Q: What surface of the target, a bacterial glycine cleavage system H protein, does this minibinder cover?

A: A patch of aromatic and aliphatic side chains spanning helices and strands, bordered by acidic residues. The structures and binding effects here are all computed, and would need confirming by experiment.

Q: Here is the target: MADESELKFSEDHLWVLEMGDTARIGLSDYAQEQLGEILSVMLGENGKTIGQGEAMGELESQKTVVELVSPLSGTIRAGNENVVEDPSLINVDPYGKGWLIEVEITEPEELEQLMNHDQYELFIED

And the starting binder, our first baseline: MERLVRRLTVTVEGRTFVVLLYASEGDPILQAAVYDAERMDEPVIRRMVLRKFLDDEERLRKRAERYAREALRALRRR

Co-folded model of the target and the binder:
Amino acid sequence: MADESELKFSEDHLWVLEMGDTARIGLSDYAQEQLGEILSVMLGENGKTIGQGEAMGELESQKTVVELVSPLSGTIRAGNENVVEDPSLINVDPYGKGWLIEVEITEPEELEQLMNHDQYELFIED
Amino acid sequence: MERLVRRLTVTVEGRTFVVLLYASEGDPILQAAVYDAERMDEPVIRRMVLRKFLDDEERLRKRAERYAREALRALRRR
């Protein structure tokens, strides 16, 4: 609960934890629940420059294949090798061990476009 | 089983895209497949869209326009 209050969220269901000049990015709990069991993950390579709205990777679930749409423009600093080896971490611990990519932020004003936790809860609410 | 529930056509910067929305039974998330209108064999991008947007035509149109711009940028990077 407290950890989620520090997160920002995109309409493409990625969360963002701002860590100064870098950000950690992962899949929201809502999205992993809707997708079901995650079978594989492909992440963009370190050093690649990505734009907001650009695919930074892919997930394959039991139901479908989805693109991981970057919530921020930046340069990939690291992908989580643990989730590539064990995709179930995304299901079990999406806000912790299930993180996906860290980026060096290149357009910090984009953070202001993202939803806080309460806004995201309203966004996904039926 | 996925079912086509909506088709939208969007032109951005002289390039036309077709956005197809597919629904699975009971899922609150739809799959959006965005195609270059002149090359419909494979989508340029895929996105997740909340099912509830089907009842909000203005919001759906704005999202289709956003997706078309994202698809155009994706084509330019290829």

Is the target predicted to be bound less tightly after p.Leu8Tyr + p.Gln31Arg + p.Lys62Arg + p.Glu70Asp?

A: Binder Gln31 grazes target residues Thr64 to Val66, and Glu70 grazes the target's Gly53; the others make no lasting contact. Yes, less tightly, by prediction. No reliable pose emerges, and such faint contacts don't explain the loss.

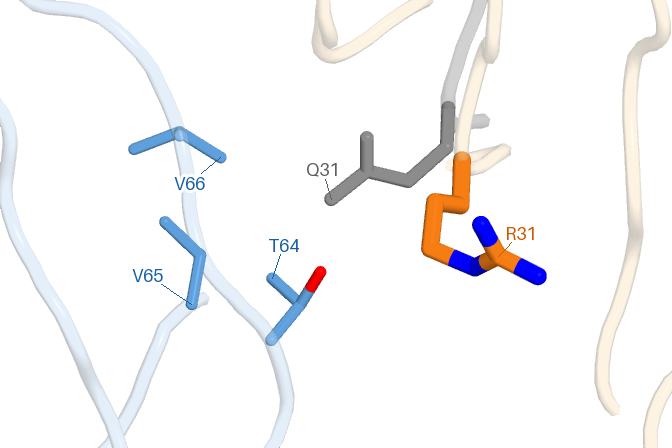
The change p.Gln31Arg near target Thr64, Val65 and Val66, with the old side chain gray, the new orange and target residues blue. Throughout, dashed lines are the polar contacts of just the one model drawn; the text follows the consensus of the predictions, so the two can differ.

Q: I'm tempted to drop p.Gly26Asp + p.Ile29Phe + p.Met48Arg + p.Arg63Ala from the panel. Would that mean missing a better predicted binder?

A: Binder Ile29 rests against target Tyr30 and Gln34, and Met48 against target His13, Leu35 and Val66. Arg63 pairs with target Glu11; Gly26 is free. No, drop it; predicted binding declines sharply, with no dependable pose. Burying arginine in a largely nonpolar site is one possible cause.

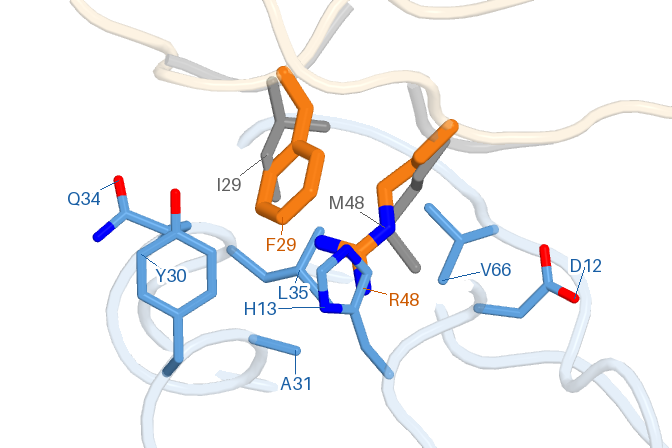
The changes p.Met48Arg + p.Ile29Phe, overlaid on the baseline pose, near target His13, Tyr30 and Leu35.

Q: Would p.Arg47Ile disrupt modelled binding?

A: Arg47, on the binder's fourth strand, salt-bridges target Glu67, hydrogen-bonds to the target's Gly53 backbone and lies against its Val69. Yes, modelled binding is disrupted, and the pose is uncertain. Isoleucine can make neither polar interaction, which probably explains it.

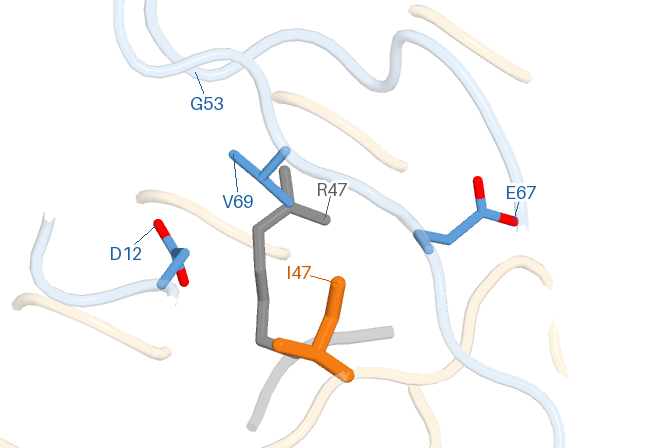
The change p.Arg47Ile near target Gly53, Glu67 and Val69.

Q: Is the hold expected to weaken with p.Ile45Asn + p.Lys52Ala + p.Arg59Asp + p.Glu70Ala?

A: Lys52, in the binder's first helix, hydrogen-bonds to the backbone of target Phe123 and Glu125; the others only brush the target. Yes, it is predicted to be much weaker, with no settled pose. Losing the lysine's bonds may contribute, though this mutant doesn't isolate that.

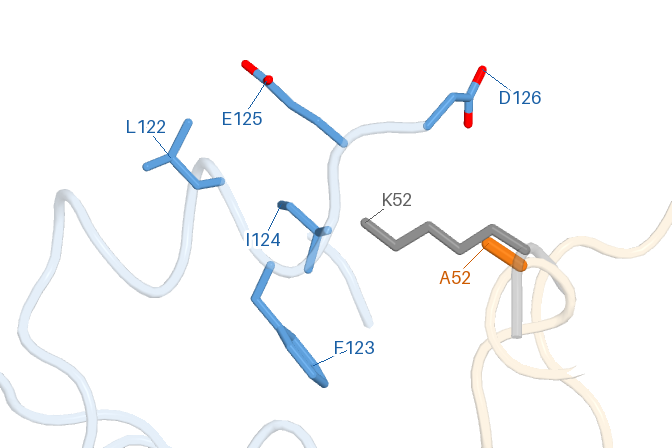
The change p.Lys52Ala near target Phe123 and Glu125.

Q: Would skipping p.Lys52Glu + p.Phe53Tyr + p.Arg66Tyr cost us a better predicted binder?

A: Besides Lys52's bonds, binder Phe53 leans on target Phe123, and Arg66 pairs with target Asp12. No, skip it; computed binding falls steeply and the placement is unreliable. Removing positive charge and adding negative probably suits this acidic surface poorly.

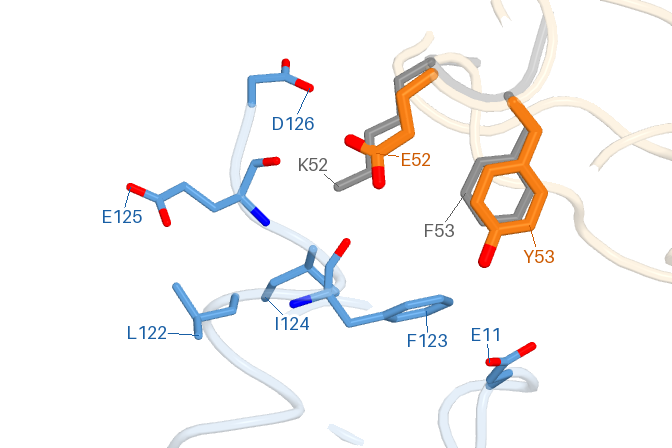
The changes p.Lys52Glu + p.Phe53Tyr, overlaid on the baseline pose, near target Phe123 and Glu125.

Q: Would p.Arg46Gln + p.Lys52Phe + p.Phe53Met disrupt computed binding?

A: Binder Arg46 salt-bridges target Glu58 and makes a backbone hydrogen bond with target Glu67; Lys52 and Phe53 meet target Phe123. Yes, severely in the prediction, leaving no trustworthy pose. Lost charges and altered packing could both matter.

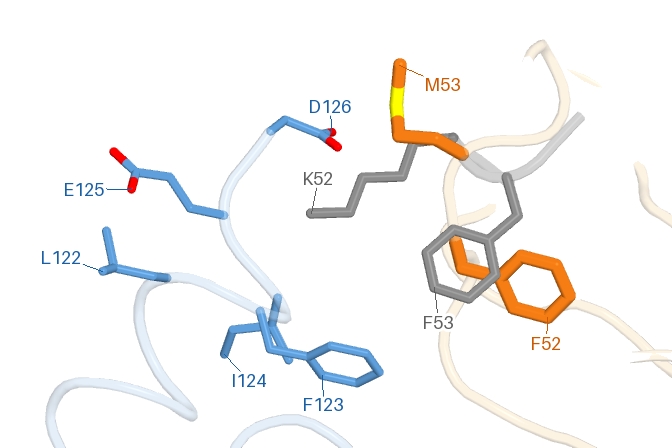
The changes p.Lys52Phe + p.Phe53Met, overlaid on the baseline pose, near target Phe123 and Glu125.

Q: Is the target expected to be bound less tightly after p.Pro28Gly?

A: Pro28, in a binder loop, sits against target Gln34. No, far more tightly, by prediction, so this becomes the baseline. Gly28 forms a backbone hydrogen bond with Gln34, binder Ile29 gains target His13 and Ala31, and binder Leu50 reaches target Ile124. Removing proline frees a backbone NH and loosens the loop, which may let it settle closer.

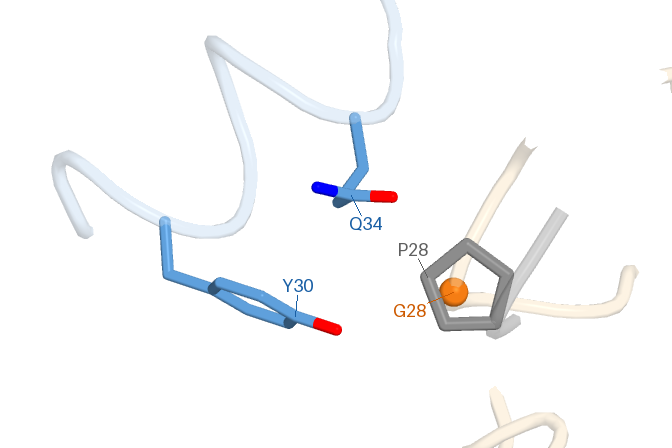
The change p.Pro28Gly near target Tyr30 and Gln34.

Q: If I drop p.Glu2Gln + p.Thr16Arg + p.Asp55Asn + p.Arg63His, do I miss a better predicted binder?

A: Binder Glu2 hydrogen-bonds to target Thr64, and Arg63 pairs with target Glu11; the others lack steady contacts. Yes, keep it; predicted binding improves, and it is the new baseline. His63 hydrogen-bonds to Glu11, Gln2 only skims the target, and binder Arg59 settles on target Phe123. Shedding acidic groups may help, but no single change can be credited.

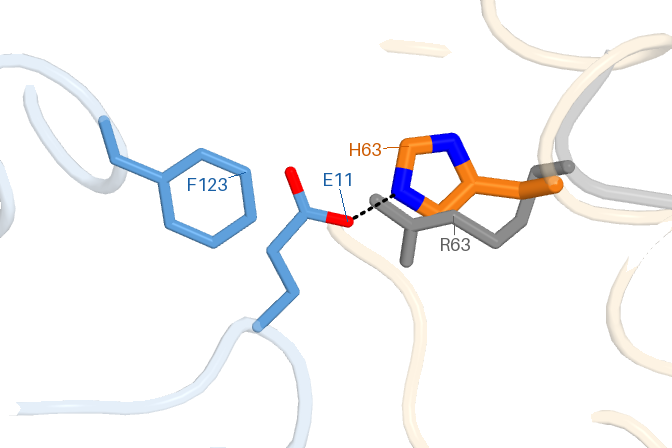
The change p.Arg63His near target Glu11 and Phe123.

Q: Would p.Ser24Asn + p.Ile45Val + p.Tyr67Phe disrupt predicted binding?

A: Binder Ile45 brushes target Glu67, binder Tyr67 brushes target Asp12, and Ser24 is free. No, they enhance modelled binding, and all carry forward. The new side chains touch only lightly, but binder Arg59 gains a salt bridge to target Glu11, and Glu70 meets target Gly53. The benefit may be indirect.

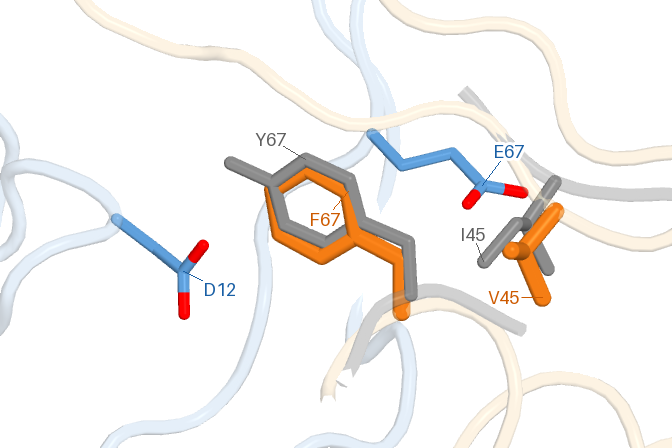
The changes p.Ile45Val + p.Tyr67Phe near target Glu67 and Asp12.

Q: Will the modelled hold weaken with p.Arg39Asp + p.Arg59Lys + p.Lys62Arg?

A: Of these, only Arg59, in the binder's second helix, engages the target, at Glu11 and Phe123. No, it is predicted to be about equally tight, and the baseline stays. Lys59 loses those contacts, suggesting they are dispensable.

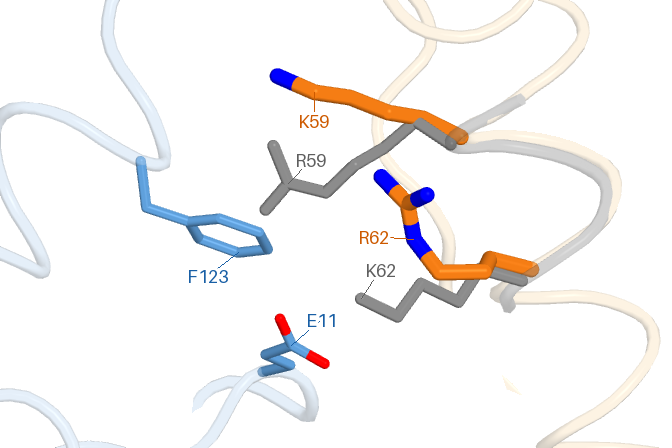
The changes p.Arg59Lys + p.Lys62Arg near target Glu11 and Phe123.

Q: Would leaving out p.Gln2Arg + p.Val44Ile + p.Lys52Asp + p.Glu58Asp mean missing a better predicted binder?

A: In this baseline, Gln2 hydrogen-bonds to target Thr64, and Lys52 holds the target's backbone; binder Val44 and Glu58 are unengaged. No, leave it out; computed binding drops greatly, without a credible pose. Aspartate cannot donate lysine's hydrogen bonds, a likely contributor.

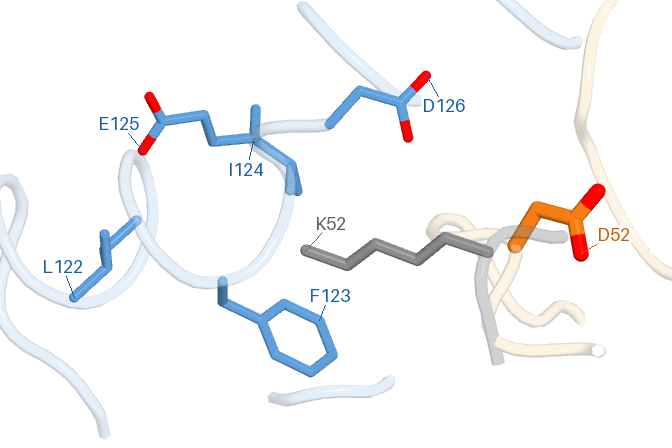
The change p.Lys52Asp, overlaid on the baseline pose, near target Phe123, Glu125 and Asp126.

Q: Would p.Gln31Val disrupt modelled binding?

A: Gln31, on the binder's third strand, lies against target Thr64. No, predicted binding looks undisturbed, and the baseline stays. Valine keeps that contact and adds target Val66, but the extra packing apparently brings little.

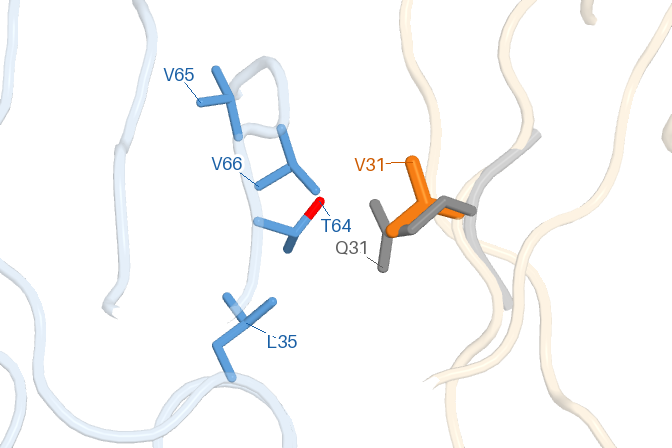
The change p.Gln31Val near target Thr64 and Val66.

Q: Is the target predicted to be bound less tightly after p.Gly28Asp + p.Gln31Val + p.Arg47Trp?

A: Binder Gly28 bonds to target Gln34, Gln31 touches target Thr64, and Arg47 holds target Gly53, Glu67 and Val69. Yes, much less tightly, by prediction. Trp47 retains only Val69, and binder Arg46 loses its backbone bond. Asp28 keeps its own but sits near the like-charged target Asp126. Since Val31 alone makes little difference, suspicion falls on the other changes.

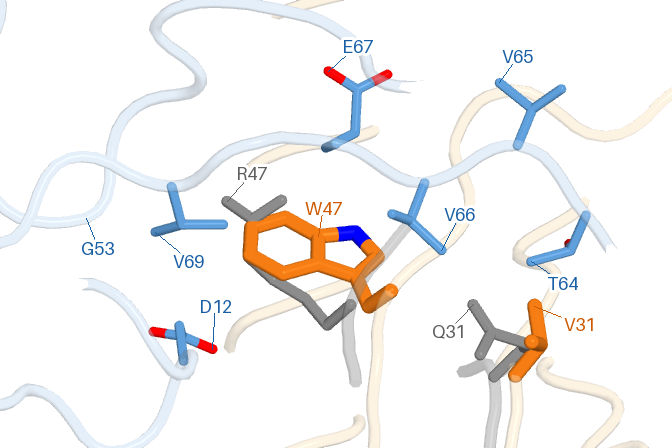
The changes p.Arg47Trp + p.Gln31Val near target Gly53, Thr64, Glu67 and Val69.

Q: I'm tempted to drop p.Lys62Arg on its own. Would I miss a better predicted binder?

A: Lys62, in the binder's second helix, has no lasting target contact. No, it is expected to bind about the same, so lysine stays. Arginine keeps the charge and is equally unengaged.

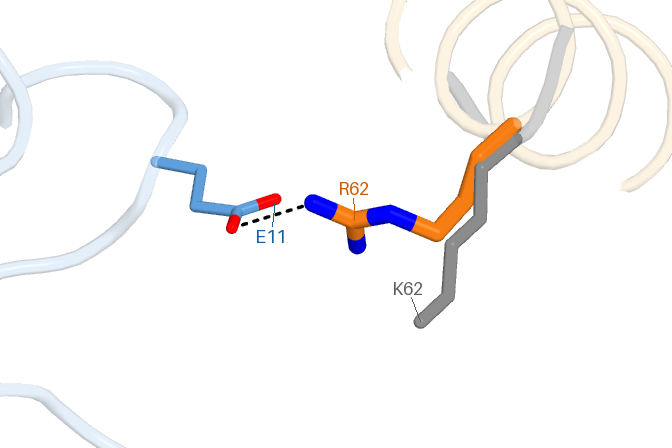
The change p.Lys62Arg near target Glu11.

Q: Would p.Lys52Ile disrupt computed binding?

A: Binder Lys52 still bonds to the backbone of target Phe123 and Glu125. Yes, modelled binding is heavily disrupted. Isoleucine merely rests on target Asp126, and binder Arg46, Arg59 and Glu70 lose contacts too. This isolated change suggests the lysine's amino group anchors the interface, consistent with every other mutant that replaces it.

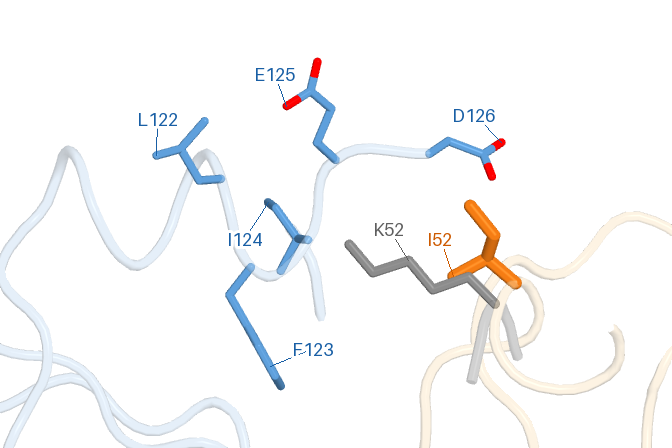
The change p.Lys52Ile near target Phe123, Glu125 and Asp126.

Q: Is the hold expected to weaken with p.Leu20Glu?

A: Leu20, on the binder's second strand, makes no steady target contact. No, it is predicted to be about as tight, and the baseline stays. Glutamate also remains clear of the target, presumably too distant to matter.

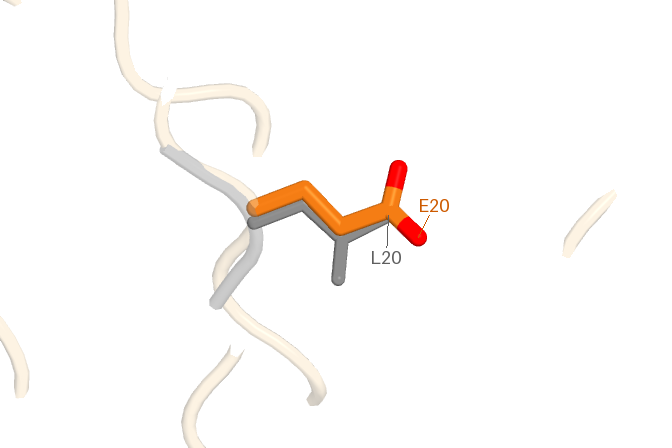
The change p.Leu20Glu, with no target residue close enough to draw.

Q: Which design comes out best?

A: The one carrying p.Glu2Gln + p.Thr16Arg + p.Ser24Asn + p.Pro28Gly + p.Ile45Val + p.Asp55Asn + p.Arg63His + p.Tyr67Phe. It is predicted to bind far better than the start, with a confidently modelled interface.

Its sequence is: MQRLVRRLTVTVEGRRFVVLLYANEGDGILQAAVYDAERMDEPVVRRMVLRKFLNDEERLRKHAERFAREALRALRRR

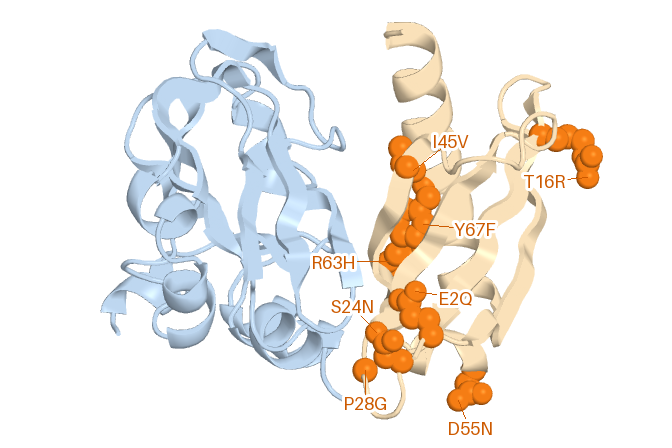
The final complex, target pale blue and binder pale orange, with side chains that differ from the start as orange spheres.

Q: What does this target want from a binder?

A: The predictions favor Lys52 bonding to the target's backbone at Phe123 and Glu125, Arg47 bridging to target Glu67, and glycine over proline at binder position 28, beside target Gln34. Each is supported by a single change.

The model also keeps nonpolar binder residues Ile29, Met48, Leu50 and Phe53 over target His13, Tyr30, Val66 and Phe123. Around them, binder Arg46, Arg66 and Arg77 pair with target Glu58, Asp12 and Glu54, and binder Asp27 with target Lys63, though none of these is tested alone. Binder positions 20, 31 and 62 tolerate the single changes tried.

The predictions argue against replacing Lys52 or Arg47 with nonpolar side chains and, less firmly, against burying a charge at binder position 48 or placing acids near the target's acidic C-terminal end.